The target is an orphan protein from Gammaproteobacteria, possibly just one domain of it: MIHISQVAPLIDRQFKQLLPKEAVQFKTYKKDRGFLIYCIDPSRFEIVETGFSNTSSVGDMASIKKQAHKALKREFPRSNMVWVTYYKNVDSPSHIDDSNSHQGSLF

The starting binder is a 122-residue nanobody: QVQLVETGGGLVQPGGSLRLSCTASGYGFTVLMSNWVRQAPGKGLEWLSGITGDGSKTYYVDSVKGRFTISRDNAKNTLYLQMNSLQPDDTAVYFCARYDVDEDTGRPMEYWGQGTQVTVSS

The predicted pose of the binder on its target:
Amino acid sequence: MIHISQVAPLIDRQFKQLLPKEAVQFKTYKKDRGFLIYCIDPSRFEIVETGFSNTSSVGDMASIKKQAHKALKREFPRSNMVWVTYYKNVDSPSHIDDSNSHQGSLF
Amino acid sequence: QVQLVETGGGLVQPGGSLRLSCTASGYGFTVLMSNWVRQAPGKGLEWLSGITGDGSKTYYVDSVKGRFTISRDNAKNTLYLQMNSLQPDDTAVYFCARYDVDEDTGRPMEYWGQGTQVTVSS
């Protein structure tokens, strides 16, 4: 877990660093709300949102980055601590499990 | 690979104090956050405290503010939790967890220790 103040810079870094079939997921402390950023290719990203918004969108880096920052504000209004999980070899961002996790599920 | 080992748990009377240590070994990346988390019997994980990798900021859950103090010693690769005024409700397994980022790839990594038992009982 990281503090909410560290999340916005980390979001921005993902758009520069994620490779195709990689994802990073951000969840609230209770794990009931959040969003996932998935790299399709260097010019196309998908965001999957769960919580107050339950949507999936594909777009370019600029548009999906803007959506990610909006999702952070919307889904984490009172959050102090955030779960962050990296996934690799993801064929579909709607079908992620522990086998996609870089380190597996610890808890 | 980073390995984290917690020490300093044990049995203590109500109102007592303990200092937990978490020693890191192995090769890691840039540390973003080091945390103390506990799990009481039959309950989920409870985040308690965190310190940024450069040590510039500390954070606490309200229930431990003023009783617990997080600190680190970079020369010893050790994270500390000083716990004062312990009560029976503080009985749990205490874990250290560390969140790193690889500066070259941007990939986040999270490491957990195996935990140390703290029991507060008369």

Residues are numbered sequentially along each chain, not by an antibody scheme. Every structure and binding outcome here is computed rather than measured.

The site takes in the target's first residues, M1 to H3, a helical stretch from S5 to Q17, and strand residues including E22, M81, W83, V84 and Y86. The nanobody's CDR1 and CDR2 loops meet the beginning of the target chain, while CDR3 reaches across helix and strands to the tail around target H102. The framework joins in too, with binder L45 and W47 at target Y29, and binder W112 against target W83. Each round mutates the incumbent, the best design so far.

Round 1 tries M109E in CDR3, and computed binding goes down. The methionine rests against target H102. Glutamate keeps that contact and adds hydrogen bonds to target H102 and Q103, but binder W47 loses its packing against target Y29. The new bonds may not repay that loss and the cost of drawing a charge out of water.

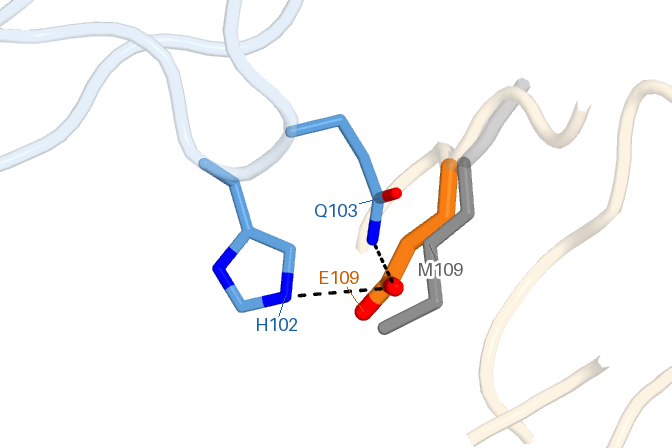
M109E beside target H102 and Q103, with the old side chain in gray, the new one in orange and target residues in blue. Only one of the repeated predictions is pictured each time, with dashes for its possible hydrogen bonds; the text counts only contacts that most of the models share.

In round 2, M33E in CDR1 leaves predicted binding about the same. Methionine lies against target I2, H3 and M81. Glutamate gives up M81 but hydrogen-bonds to target Q6 and the backbone of H3, while binder G106 loses its backbone bond to target Q14. Gains and losses seem to cancel, and the mutation is not kept.

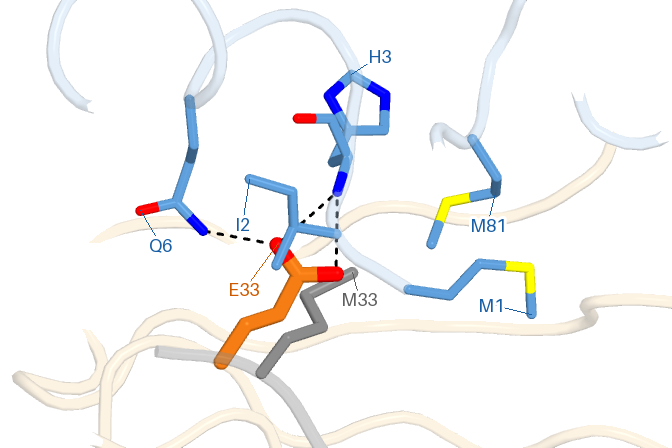
M33E among target M1, I2, H3, Q6 and M81.

Round 3 makes P108L in CDR3, giving a far poorer predicted binder. Proline sits on target V84 and Y86, and with leucine the nanobody cannot be placed reliably. Leucine is also hydrophobic, so the trouble may be its bulk or the loss of proline's restraint on the loop.

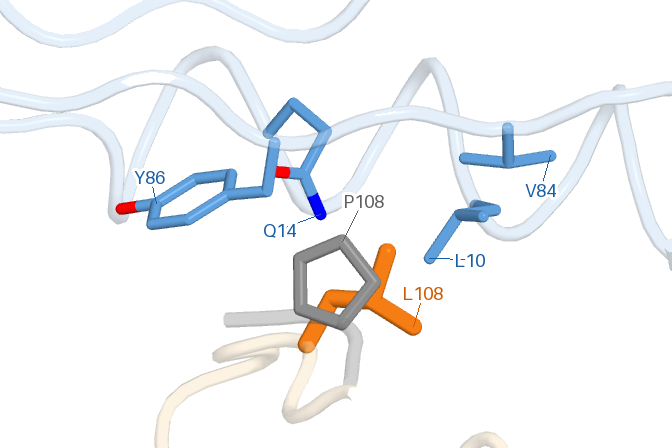
P108L with target L10, Q14, V84 and Y86.

Next door, round 4's R107E is predicted to impair binding severely. Arginine forms a salt bridge with target E22, and both leans on and hydrogen-bonds to target Y86. The variant has no dependable pose to inspect, but a likely cause is that a shorter, negative side chain turns attraction to E22 into repulsion.

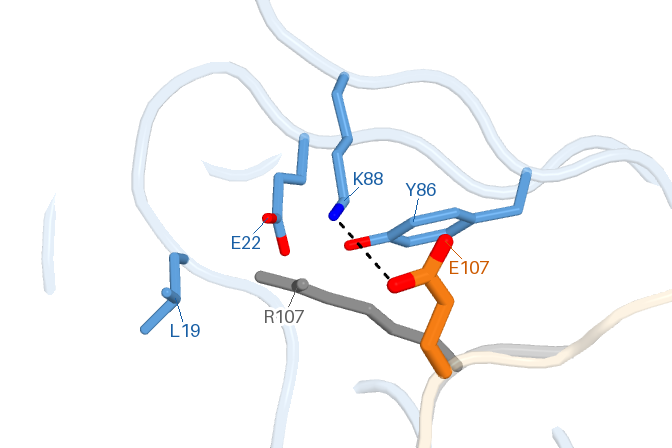
R107E near target L19, E22, Y86 and K88.

Round 5 moves to CDR2 with Y59G, and computed binding falls sharply. The tyrosine lies against target H3, and without it no convincing complex emerges. Glycine removes the whole aromatic surface and loosens the backbone, either of which could matter.

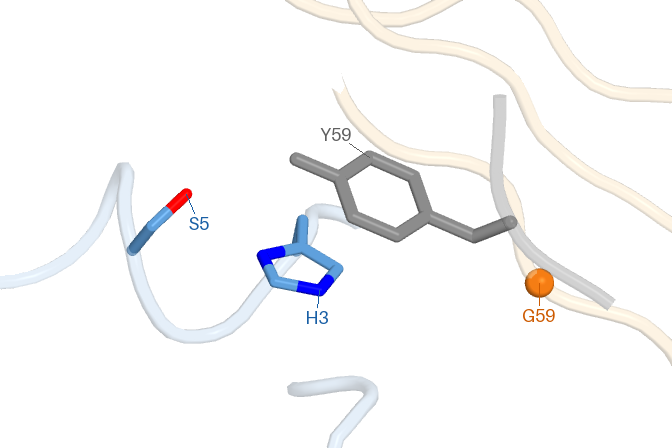
Y59G beside target H3 and S5.

T105H, in round 6, makes no real difference to predicted binding. Threonine and histidine alike only graze target Q17, which suggests that this CDR3 position lies at the rim of the interface. Binder M109 also slips off target H102, at no evident cost. The starting design stays the incumbent.

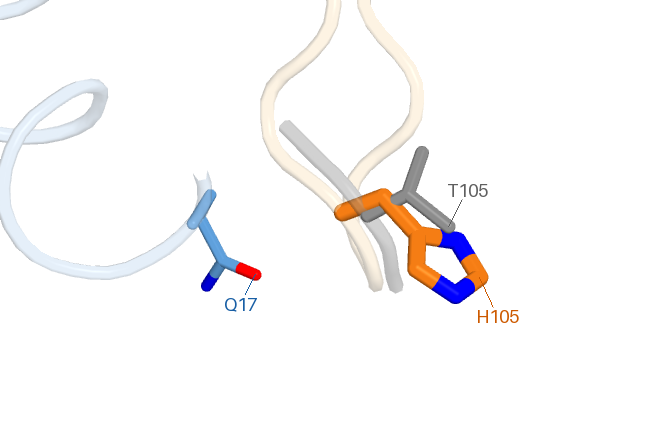
T105H next to target Q17.

Round 7 tests P108A, and the result is a much poorer predicted binder. Proline's seat on target V84 and Y86 gives way to an uncertain pose. Since a small replacement fares as badly as a large one, excess bulk cannot be the whole story. The ring probably supplies both a close fit and a backbone shape that positions CDR3.

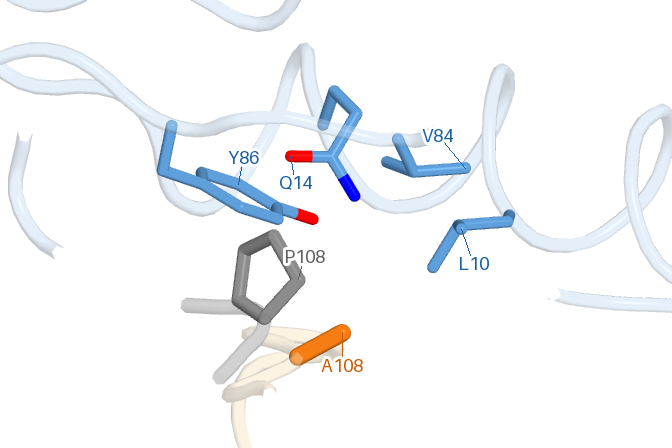
P108A with target L10, Q14, V84 and Y86.

With E110K in round 8, computed binding drops steeply. This CDR3 glutamate hydrogen-bonds to the backbone of target M1, while its own backbone bonds to target Q103. The lysine variant settles into no reliable arrangement. Lysine's charged side chain cannot accept a hydrogen bond, and it may be repelled by the positive amino terminus at M1.

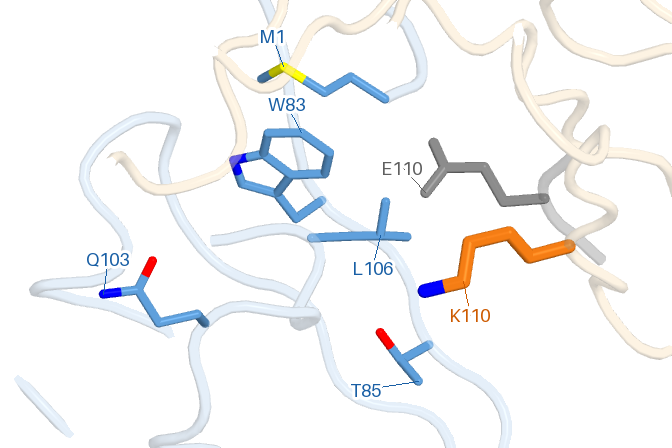
E110K amid target M1, W83, T85, Q103 and L106.

Round 9 brings N35G in CDR1, which is predicted to impair binding greatly. Asparagine also hydrogen-bonds to the backbone of target M1. Glycine has no side chain to do so, and the variant's placement is uncertain. Together with round 8, this suggests that holding the tip of the target chain matters, though glycine could also unsettle the nanobody itself.

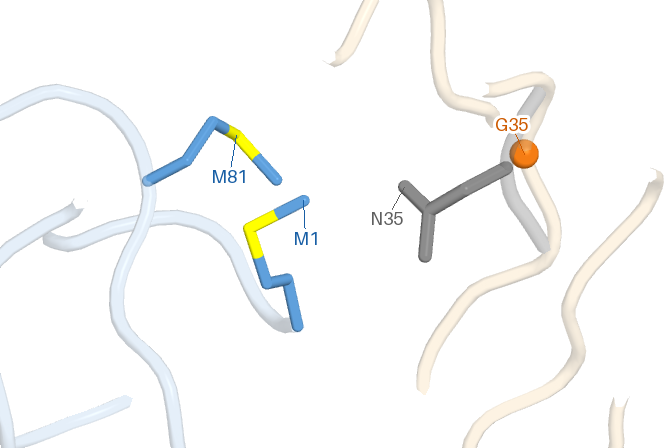
N35G near target M1 and M81, with the variant laid onto the earlier design's pose.

In round 10, D104E in CDR3 leaves computed binding essentially level. Aspartate only brushes target Q17, and the longer glutamate finds no lasting partner. With the charge preserved and little contact at stake, there is presumably little to change. The mutation is set aside.

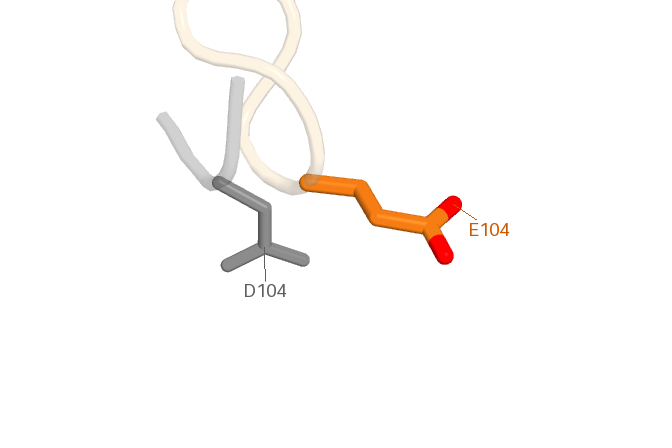
D104E, with no target residue close enough to be drawn.

Round 11 tries E110M and yields a poorer predicted binder. Methionine rests on target Q103, but the hydrogen bonds to target M1 and Q103 are gone, as is binder L45's backbone bond to target Y29. New packing appears, binder Y59 against target M81 and binder P108 against target L10, yet it apparently cannot replace the polar contacts. A neutral residue costs less here than lysine does, consistent with a preference for negative charge.

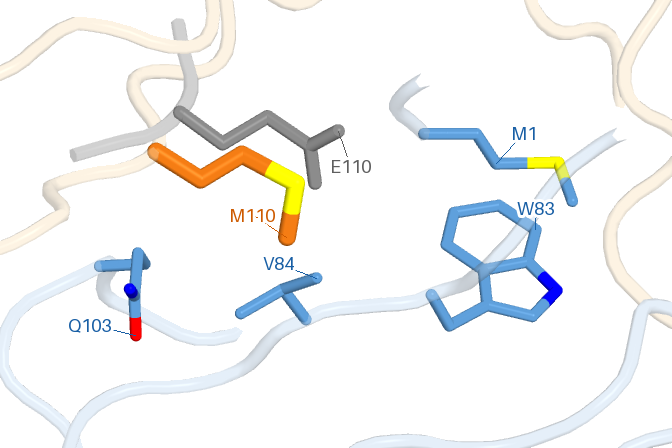
E110M among target M1, W83, V84 and Q103.

Round 12 tries M109G, and computed binding goes up. The packing against target H102 disappears, leaving glycine only just in reach of target Q103, while binder R107 gains packing against its salt-bridge partner, target E22. Glutamate here made more contacts and fared worse, so contact with the target's tail seems to be worth little at this position. Glycine may instead relieve crowding or let the loop bend to suit its neighbours. M109G becomes the incumbent.

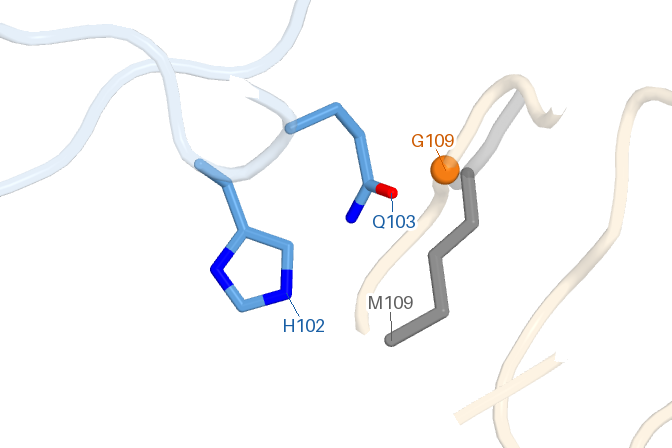
M109G beside target H102 and Q103.

On that background, round 13's E103D in CDR3 is predicted to impair binding. Binder E103 forms a salt bridge with target R13 in the starting design, but it has no persistent target contact in the incumbent, and neither does aspartate. Binder R107 does lose its packing against target E22. The effect may travel through the loop, as direct contacts do not explain it.

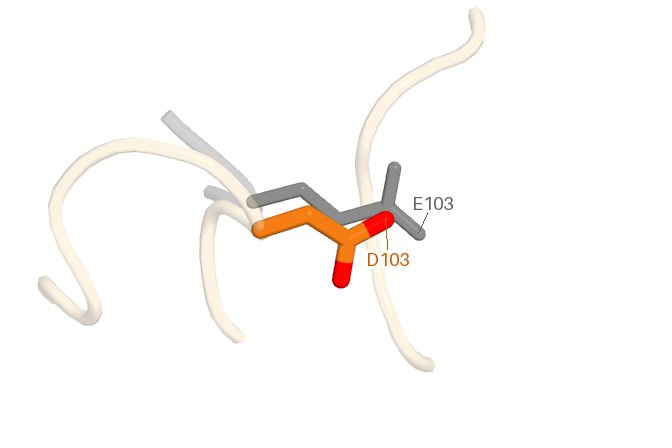
E103D, with no target residue near enough to appear.

Round 14 applies M33E to the new incumbent, and computed binding goes down. Methionine now touches target I2 and M81. Glutamate again trades M81 away, lying against target I2 and H3 and hydrogen-bonding to Q6 and the H3 backbone, and binder Y59 gains a bond to target S5. The contacts do not show why a swap that was neutral in round 2 now costs something, but in neither background do the extra hydrogen bonds bring a gain.

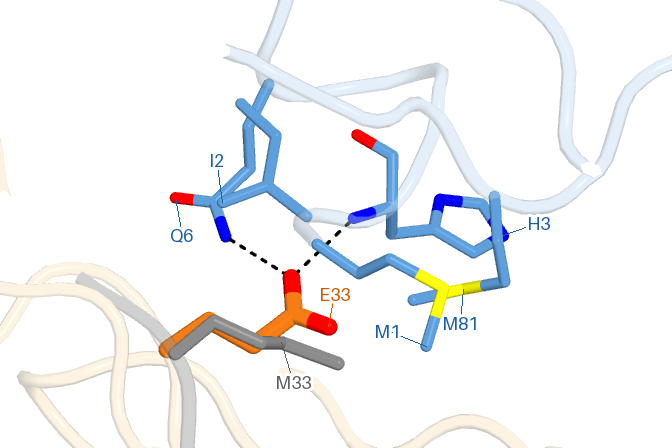
M33E with target M1, I2, H3, Q6 and M81.

P108L returns in round 15 and is predicted to impair binding drastically. The incumbent's proline sits against target Y86, whereas the leucine variant again has no trustworthy pose. A flexible glycine next door evidently does not make leucine acceptable.

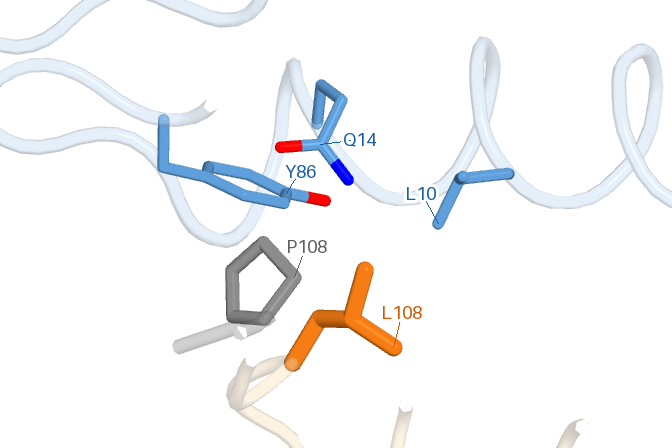
P108L near target L10, Q14 and Y86.

Round 16 makes Y99L in CDR3, and computed binding plunges. Tyrosine nestles against a hydrophobic patch formed by target I2, L10 and V84. Leucine meets target M81 instead, and the nanobody shifts. Binder W47 picks up target H3 and N80, and binder D100 picks up target Q6, but CDR1 pays: L32, M33 and N35 lose their holds on target Q6, I2 and M1, respectively. Leucine probably lacks the reach and flat face needed to fill the patch.

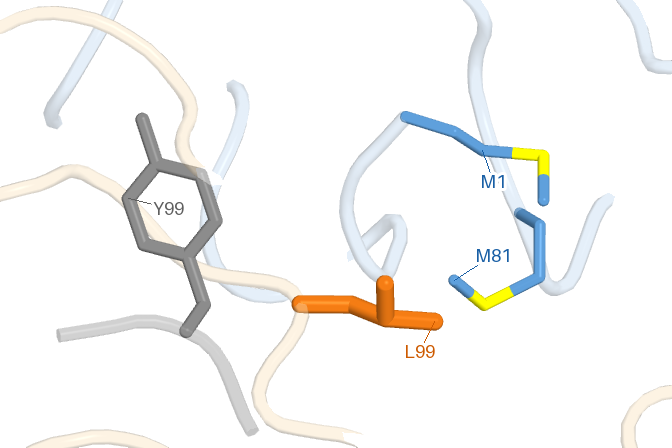
Y99L by target M1 and M81, with the old binder laid onto the new pose.

In round 17, E110V gives a poorer predicted binder. The hydrogen bond to target M1's backbone is lost, and valine lies against target Y86 in a shifted pose. Binder R107 loses its grip on Y86 and its packing against target E22, bonding instead to the backbone of target Q17, while binder N35 gains packing against M1. As in round 11, a hydrophobic side chain seems a poor substitute for the carboxylate.

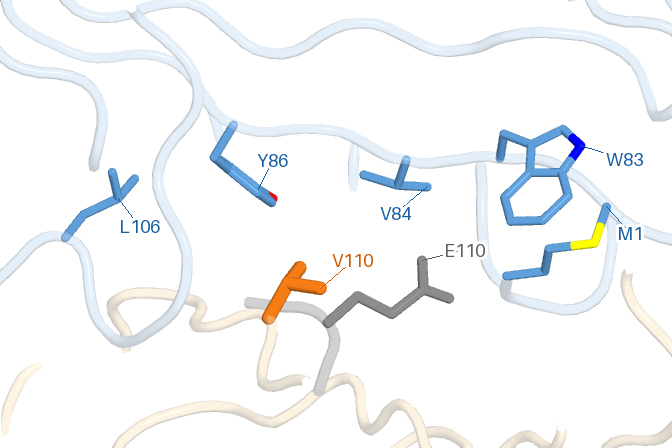
E110V amid target M1, W83, V84, Y86 and L106.

Round 18 makes Y99F, which is predicted to improve binding. Phenylalanine keeps the ring's contacts with target I2, L10 and V84, although binder R107 loses its packing against target E22. No new contact accounts for the gain. A plausible reading is that tyrosine's hydroxyl is costly to bury in this greasy patch, and phenylalanine sheds it while keeping the shape that leucine lacks. The mutation is kept.

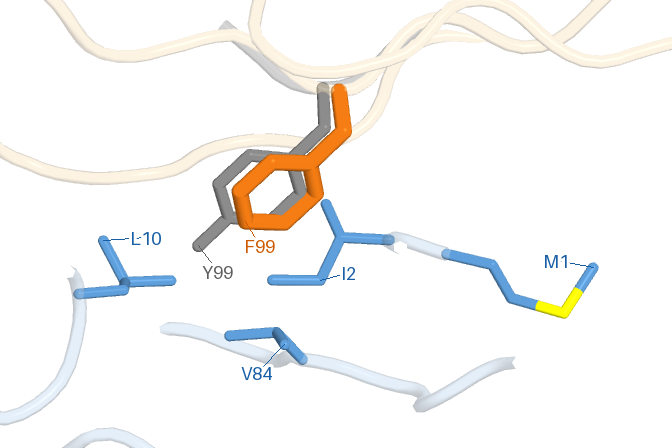
Y99F among target M1, I2, L10 and V84.

The best design overall is M109G+Y99F, a far better predicted binder than the start, with a confidently modelled interface: QVQLVETGGGLVQPGGSLRLSCTASGYGFTVLMSNWVRQAPGKGLEWLSGITGDGSKTYYVDSVKGRFTISRDNAKNTLYLQMNSLQPDDTAVYFCARFDVDEDTGRPGEYWGQGTQVTVSS

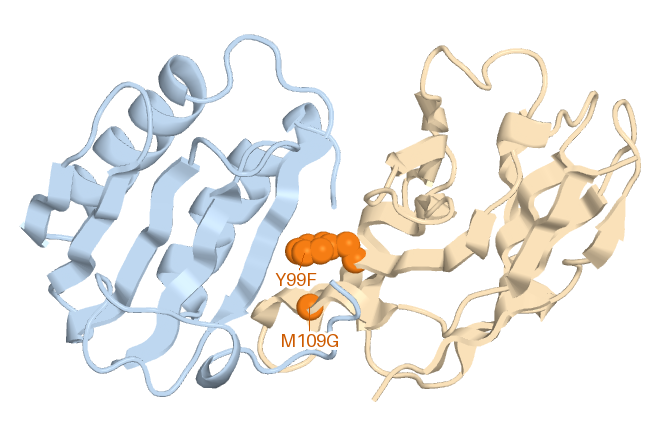
The final complex, with the target in pale blue, the binder in pale orange and the M109G+Y99F changes as orange spheres.

For this target, the predictions favor a nonpolar aromatic ring at binder position 99, against target I2, L10 and V84. They favor polar partners for the backbone of target M1, supplied by binder N35 and the acidic E110. Along the strands, they favor a positive R107 facing target E22 and Y86, followed by the rigid P108 and a glycine at 109. Binder Y59 is best left aromatic against target H3, and binder M33 hydrophobic against target I2 and M81. The framework contacts with target Y29 and W83 persist, though those binder positions were never mutated.

Binder positions 104 and 105 tolerate the swaps tried, but shortening binder E103 carries a cost. The predictions argue against reversing the binder's charge at 107 or 110, making 110 hydrophobic, replacing P108, cutting N35 or Y59 down to glycine, and giving up the ring at 99. They also give no reason to chase extra hydrogen bonds with glutamate at 33 or 109: both gains come from removing atoms while the main contacts stay in place.